Client: My target is a GYD domain superfamily protein from the PVC group: MSSFLMLGKYSSESIKEMNPHRTDKAIGLIRELDGEVHSIYALLGEYDLAMLVDLSDNEKAMKASLGLSLLTGISFKTLPAVNVDDFDKIIGEM

The starting binder is this nanobody: DVQLVESGGGLVQPGGSLRLSCAASESNNDVVFTAWYRQGPGEQRELVAVILRSGMANYADSVKGRFTISRDNAKNMVYLLMSNLRPEDTAVYYCNRDGQEPWGQGTQVTVSS

Folding the sequences together gives this model.
Amino acid sequence: MSSFLMLGKYSSESIKEMNPHRTDKAIGLIRELDGEVHSIYALLGEYDLAMLVDLSDNEKAMKASLGLSLLTGISFKTLPAVNVDDFDKIIGEM
Amino acid sequence: DVQLVESGGGLVQPGGSLRLSCAASESNNDVVFTAWYRQGPGEQRELVAVILRSGMANYADSVKGRFTISRDNAKNMVYLLMSNLRPEDTAVYYCNRDGQEPWGQGTQVTVSS
Repeated sequence: MSSFLMLGKYSSESIKEMNPHRTDKAIGLIRELDGEVHSIYALLGEYDLAMLVDLSDNEKAMKASLGLSLLTGISFKTLPAVNVDDFDKIIGEM
Repeated sequence: DVQLVESGGGLVQPGGSLRLSCAASESNNDVVFTAWYRQGPGEQRELVAVILRSGMANYADSVKGRFTISRDNAKNMVYLLMSNLRPEDTAVYYCNRDGQEPWGQGTQVTVSS
């Protein structure tokens, strides 16, 4: 499993459909990809949404990004991520 | 390779109905979503509807309340039921799985009096 940070921006169309069921749709899609959603935050600023998810690989992450866009109308920037403790461990062993 | 075949298009009067079918030559358990797109003359291809393996769906605003996407897992089929058709719905309709190749040749829908 690898971690991905998914940053979403609402469109004018997706703003019109804002409702709690959108979160359920997002969780459902990640689970269909055999992934897990750790957290979802509403944001202020350039992005409107942040999701931290675990997915097995980049192909799953690409499907997640596209599928969520189609399912919700939200555009995502998806970033591969590692926990900072794991990153510090790698640096400490250098 | 898996082939996608769209069918069910045709000429229909405004207010009419059509049911499009998306058939895949082989099942694929890794496919998570199937989407219908359409492309009108001189236009870019646009999303019409999407359905997940679970049955969860979403629609473009322009077709909400008029179109219904559905699936039949036993037949490996996805359908688009189009009701109350308008001239603006005239396009070639394509289905696609997981946003990946292959794309089919599409099926023409023409709404004209």

How does it sit?

Consultant: The structures and outcomes here are all a model's predictions, with nothing measured at the bench. Numbering runs sequentially along each chain, without an antibody scheme.

The nanobody lies across a helical face. Its F33, L47, V50 and L52 cover a hydrophobic patch formed by the target's L29, L66, G67, L70 and L71. Around that patch, binder R53 and S54 hydrogen-bond to target E32, and binder D98 pairs with target K63. In the framework, K64 forms a salt bridge with target E17, while D61 sits near the like charges of target E13 and E17. Each variant is compared with the template, meaning the best design so far.

Client: What about F33W with D98E? In CDR1, F33 rests against the target's L66, G67 and L70, and in CDR3, D98 has that salt bridge to K63.

Consultant: Predicted binding is weaker. W33 keeps those contacts and adds a hydrogen bond to the backbone of target K63, while E98 preserves the salt bridge. The larger ring may fit less comfortably, but the contacts show no clear cause, and neither swap is isolated.

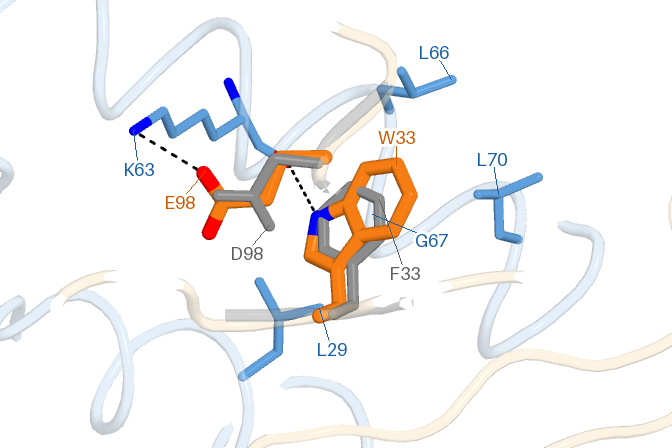
F33W and D98E near target L29, K63, L66, G67 and L70, with old side chains gray, new ones orange and target residues blue. These views use one predicted model apiece and draw its polar contacts as dashes; the description keeps to bonds found in a majority of the models.

Client: And D30T with G99L? D30 in CDR1 only grazes target K63, and G99 in CDR3 just reaches target L66.

Consultant: The pair is predicted to diminish binding. T30 remains peripheral, and binder A57 gains a backbone hydrogen bond to target K25. L99 settles against target L66 and L70, but binder F33 loses L66, so the leucine may be competing for surface that is already covered.

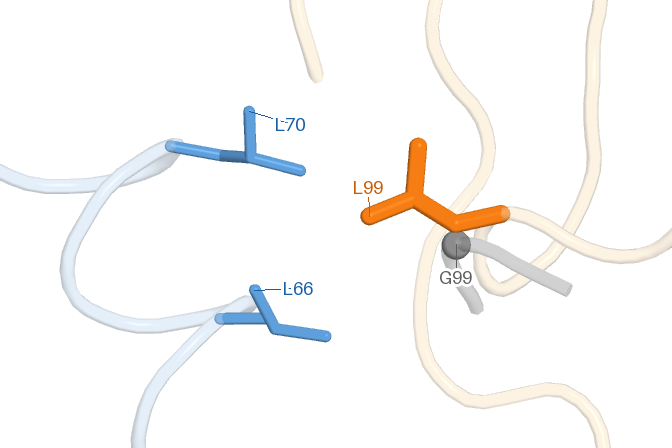
G99L beside target L66 and L70.

Client: Q100 in CDR3 lightly brushes the target's E59 and K63. What does Q100E do?

Consultant: Predicted binding is essentially unchanged. The glutamate forms a salt bridge with K63 but also approaches the negative E59, so attraction and repulsion plausibly cancel.

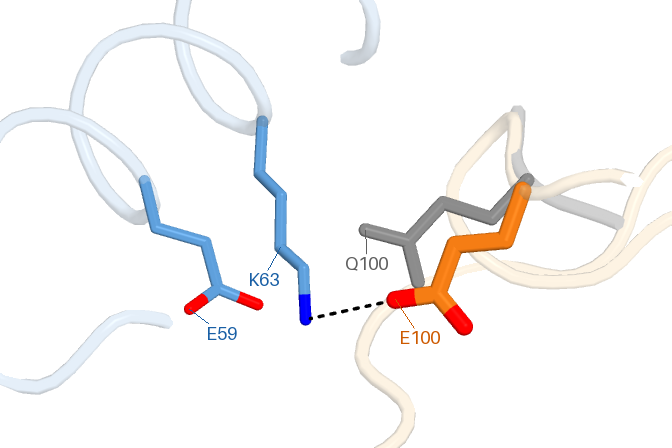
Q100E with target E59 and K63.

Client: How about F33S with A57L? F33 covers target L66, G67 and L70, while A57 in CDR2 hardly meets target K25 and L71.

Consultant: That is computed to be strongly unfavorable, and the model cannot place the binder reliably. A small, polar serine would probably leave the hydrophobic patch poorly covered, though L57 could share the blame.

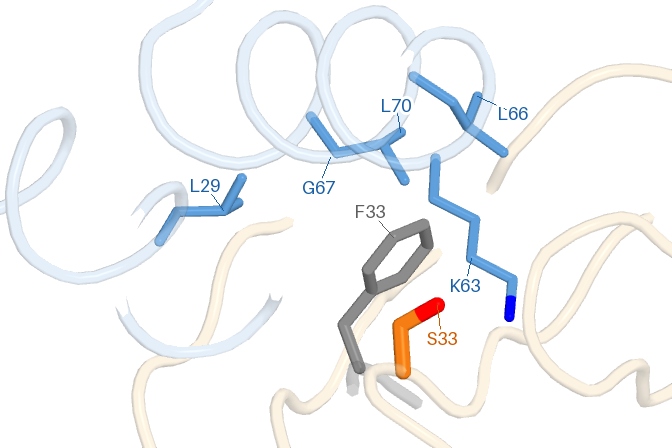
F33S near target L29, K63, L66, G67 and L70.

Client: R53 in CDR2 makes a salt bridge with target E32 and hydrogen-bonds to its backbone. What happens with R53N?

Consultant: Predicted binding stays about level. N53 bonds to E32 through its own backbone, and binder L52 gains contact with E32. The positive charge appears dispensable, perhaps because an exposed salt bridge gains little over contact with water.

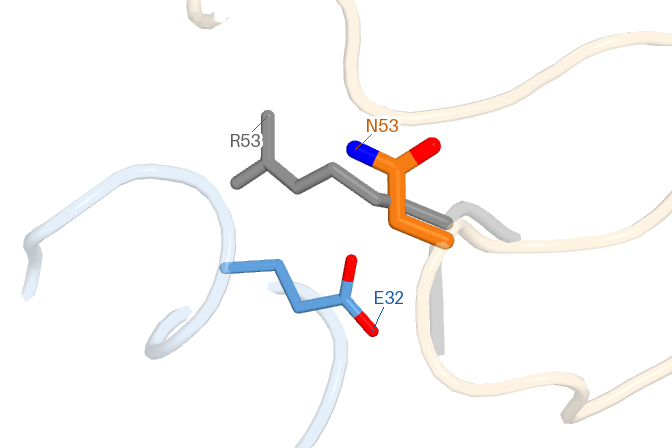
R53N beside target E32.

Client: What if F33L alone replaces the ring lying on target L66, G67 and L70?

Consultant: It is predicted to diminish binding. L33 only skims G67 and L70. Binder N58 also loses its hydrogen bond to the backbone of target L70, gaining one to target K25. Hydrophobicity alone seems insufficient here: glycine has no side chain, so G67 probably leaves a flat spot that suits a phenyl ring.

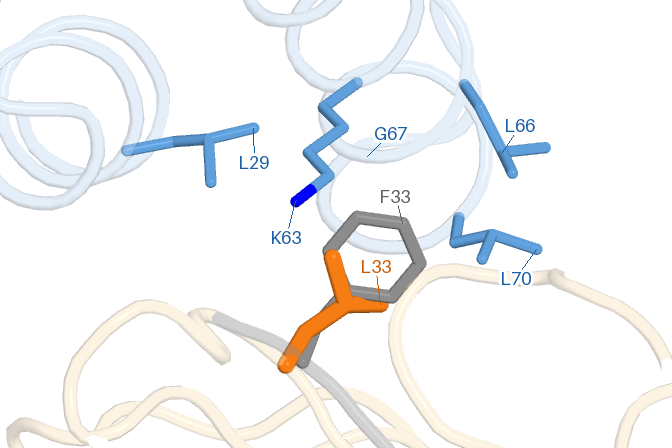
F33L with target L29, K63, L66, G67 and L70.

Client: Consider V32A with S54R. V32 in CDR1 nestles against the target's E32 and L33, and S54 in CDR2 hydrogen-bonds to E32 through backbone and side chain.

Consultant: This variant is computed to be unfavorable. A32 still meets both target residues, R54 keeps the backbone bond and adds a salt bridge to E32, and binder Q100 gains contact with target K63. Those contacts don't explain the decline. Alanine may fill its space less well, or arginine may be a poor substitute for the compact serine.

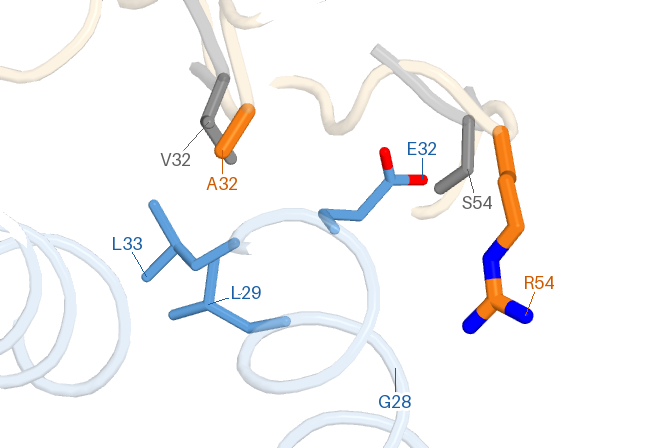
V32A and S54R near target G28, L29, E32 and L33.

Client: What about F33L with A57T? Again F33 starts on target L66, G67 and L70, with A57 at the fringe of target K25 and L71.

Consultant: Binding is predicted to be weaker. L33 holds on to L70 only, T57 stays marginal, and binder D30 adds a backbone hydrogen bond to target K63. The result resembles F33L alone, so threonine apparently does not make up for the missing ring.

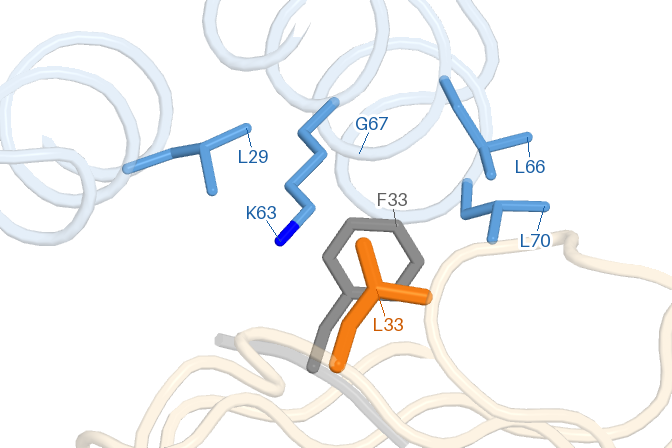
F33L among target L29, K63, L66, G67 and L70.

Client: N58 in CDR2 leans on target L71 and hydrogen-bonds to the backbone of L70 and L71. How does N58F fare?

Consultant: Predicted binding is far weaker, with no dependable docked arrangement. Backbone groups near the end of a helix often lack hydrogen-bond partners, which an amide can supply. Phenylalanine cannot, and its bulk may also crowd the site.

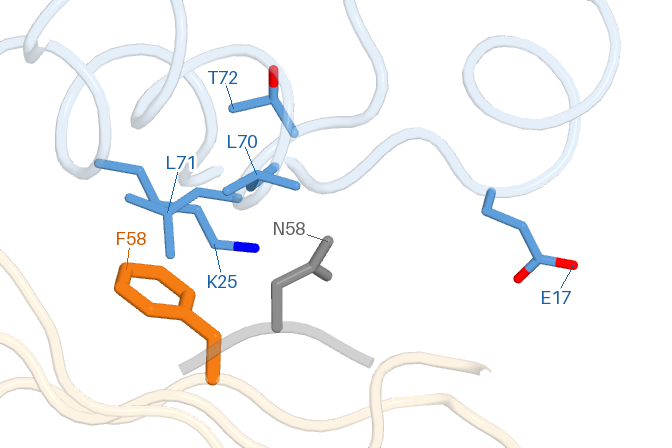
N58F near target E17, K25, L70, L71 and T72.

Client: And A57N with Q100E? A57 is just within reach of target K25 and L71, as Q100 is of target E59 and K63.

Consultant: Together they are predicted to boost binding, and this variant becomes the template. N57 makes a backbone hydrogen bond to K25. E100 lies along K63 and forms a salt bridge with it, though still near E59. Binder M56 shifts from target L71 toward G28.

Since Q100E alone made little difference, A57N or the combination is the likely source. Asparagine may favor a helpful loop shape, but the backbone bond is not the whole explanation, as alanine also makes it in the D30T and G99L variant.

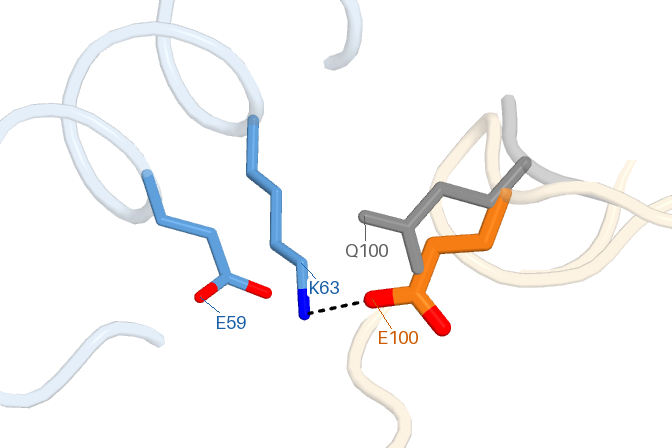
Q100E next to target E59 and K63.

Client: M56 in CDR2 now lies against the target's K25 and G28. What does M56L give?

Consultant: The swap is computed to be roughly neutral. L56 makes only glancing contact with target K25, G28 and L71. Binder S54 gains contact with target E32, while E100 loses its close packing with target K63. This edge of the site seems to tolerate another hydrophobic shape.

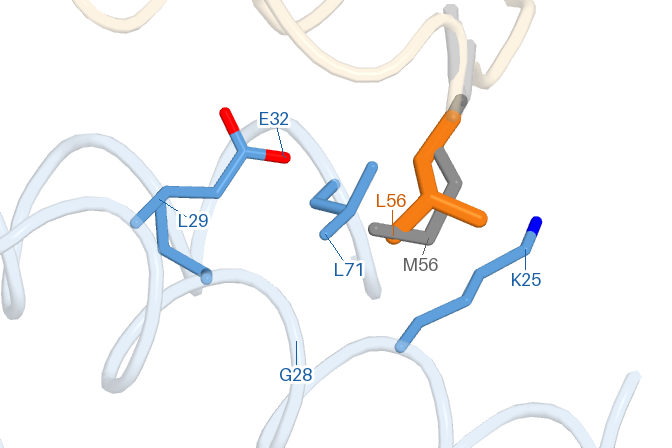
M56L with target K25, G28, L29, E32 and L71.

Client: What about V50K with L52F, both in CDR2? V50 touches target L70, and L52 sits against target L29, E32 and L71.

Consultant: They are predicted to diminish binding sharply, and no trustworthy pose emerges. Lysine would bring a charge onto the leucine patch, and phenylalanine may overfill the space beside it. Either could be responsible.

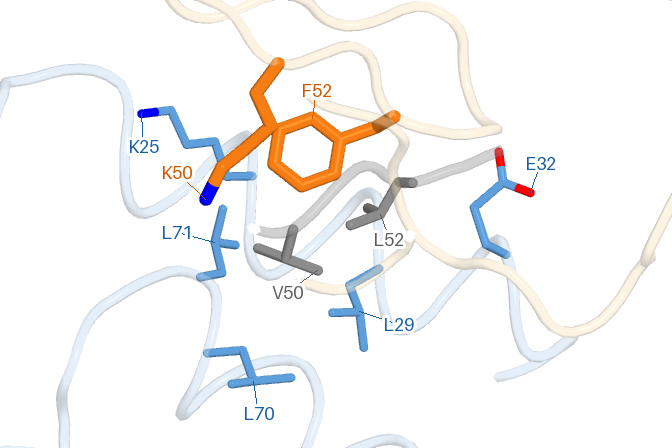
V50K and L52F near target K25, L29, E32, L70 and L71.

Client: How does M56I do, replacing the methionine that rests on target K25 and G28?

Consultant: Predicted binding is stronger, so M56I joins A57N and Q100E in the template. I56 keeps contact with K25, and binder V50 gains target L71. Isoleucine branches closer to the backbone than leucine or methionine does, which may steady the loop and help its neighbors seat.

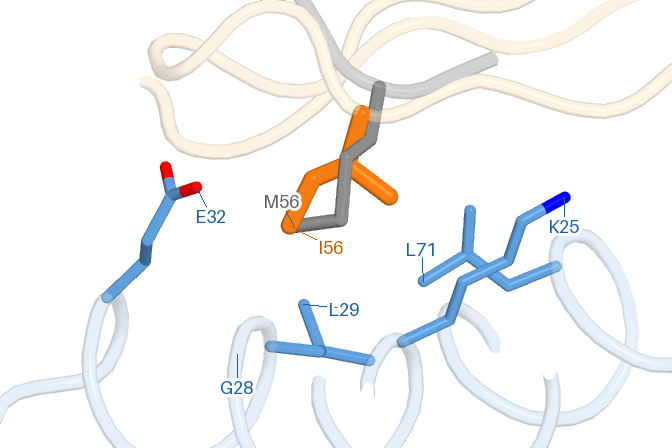
M56I with target K25, G28, L29, E32 and L71.

Client: Binder V32 is tucked against target E32 and L33. What happens with V32R?

Consultant: It is computed to be highly unfavorable, leaving the binder's placement uncertain. Although the target's E32 offers an opposite charge, the space that holds valine is probably too confined for a long, charged side chain.

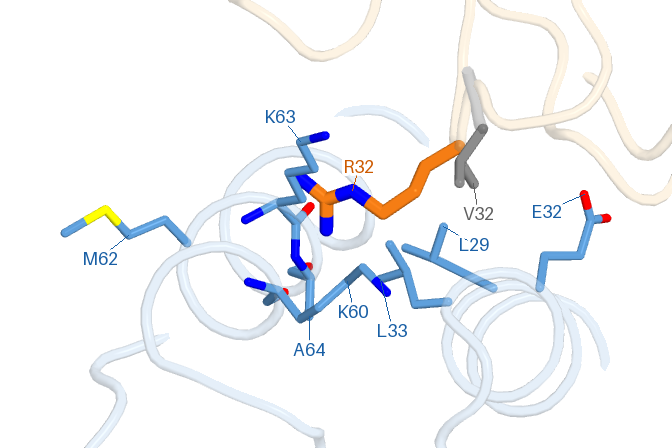
V32R laid onto the earlier design's pose, near target L29, E32, L33, K60, M62, K63 and A64.

Client: And S54N, where the serine's backbone and hydroxyl both bond to target E32?

Consultant: There is little change in predicted binding. N54 touches and hydrogen-bonds to E32, but the backbone bond goes. Binder I56 gains target G28, while L52 loses E32. One small polar donor seems able to stand in for another.

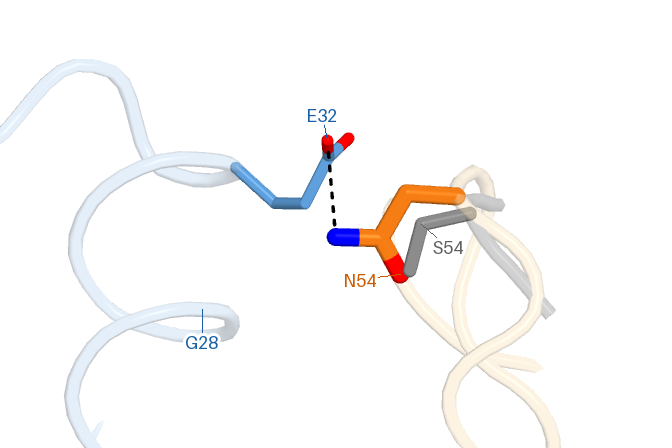
S54N beside target G28 and E32.

Client: What does R53N do in this template, where R53 hydrogen-bonds to target E32 through its own backbone and also to that residue's backbone?

Consultant: Predicted binding again holds steady. N53 retains the bond from its own backbone, which needs no particular side chain and may explain the tolerance.

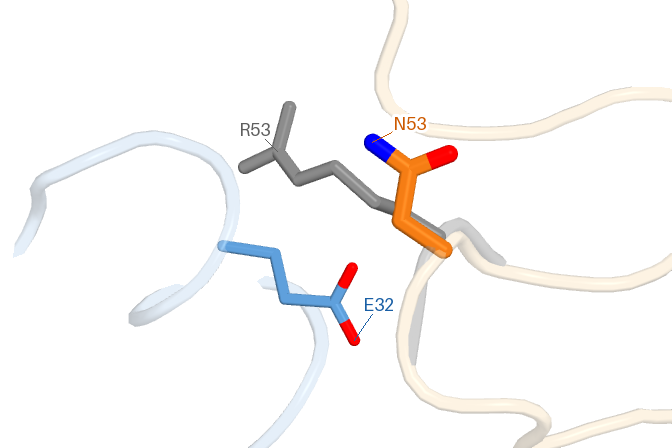
R53N next to target E32.

Client: D98 lies against target K63 and forms a salt bridge with it. What about D98E alone?

Consultant: This is computed to be favorable and is carried into the template. E98 makes the same kinds of contact, so the reason is unclear, though its extra methylene may allow a more relaxed reach to the lysine. The result casts suspicion on F33W in the earlier pairing, although the template has changed since then.

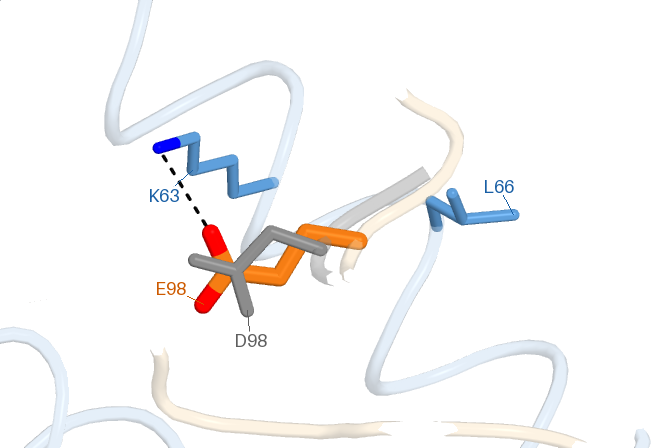
D98E with target K63 and L66.

Client: Which design comes out best overall?

Consultant: The one carrying M56I, A57N, D98E and Q100E. Its modelled interface is confident, and its predicted binding is much stronger than the starting design's: DVQLVESGGGLVQPGGSLRLSCAASESNNDVVFTAWYRQGPGEQRELVAVILRSGINNYADSVKGRFTISRDNAKNMVYLLMSNLRPEDTAVYYCNREGEEPWGQGTQVTVSS

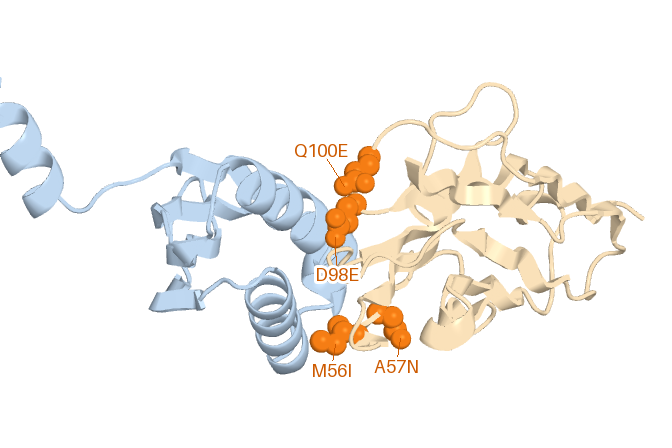
The whole final complex, with the target pale blue, the binder pale orange and side chains that differ from the start as orange spheres.

Client: So what does this target want from a binder?

Consultant: The predictions favor a closely fitted hydrophobic center. That means phenylalanine at binder position 33 over target L66, G67 and L70, with L47, V50 and L52 covering the surrounding leucines and a compact valine at 32 beside target L33. Binder N58 supplies an amide for the backbone of target L70 and L71.

At the rim, they favor isoleucine at 56 and asparagine at 57 by target K25, and glutamate at 98 facing target K63. Glutamate at 100 also reaches K63, but shows no predicted benefit alone. Near target E32, position 53 accepts arginine or asparagine, and position 54 accepts serine or asparagine.

They argue against giving up the phenyl ring at 33, putting arginine at 32 or placing an aromatic at 58. Adding charge and bulk together at 50 and 52 also fares badly. An extra salt bridge or hydrogen bond is no guarantee of stronger predicted binding, and the favored changes all lie around the rim, leaving the center intact.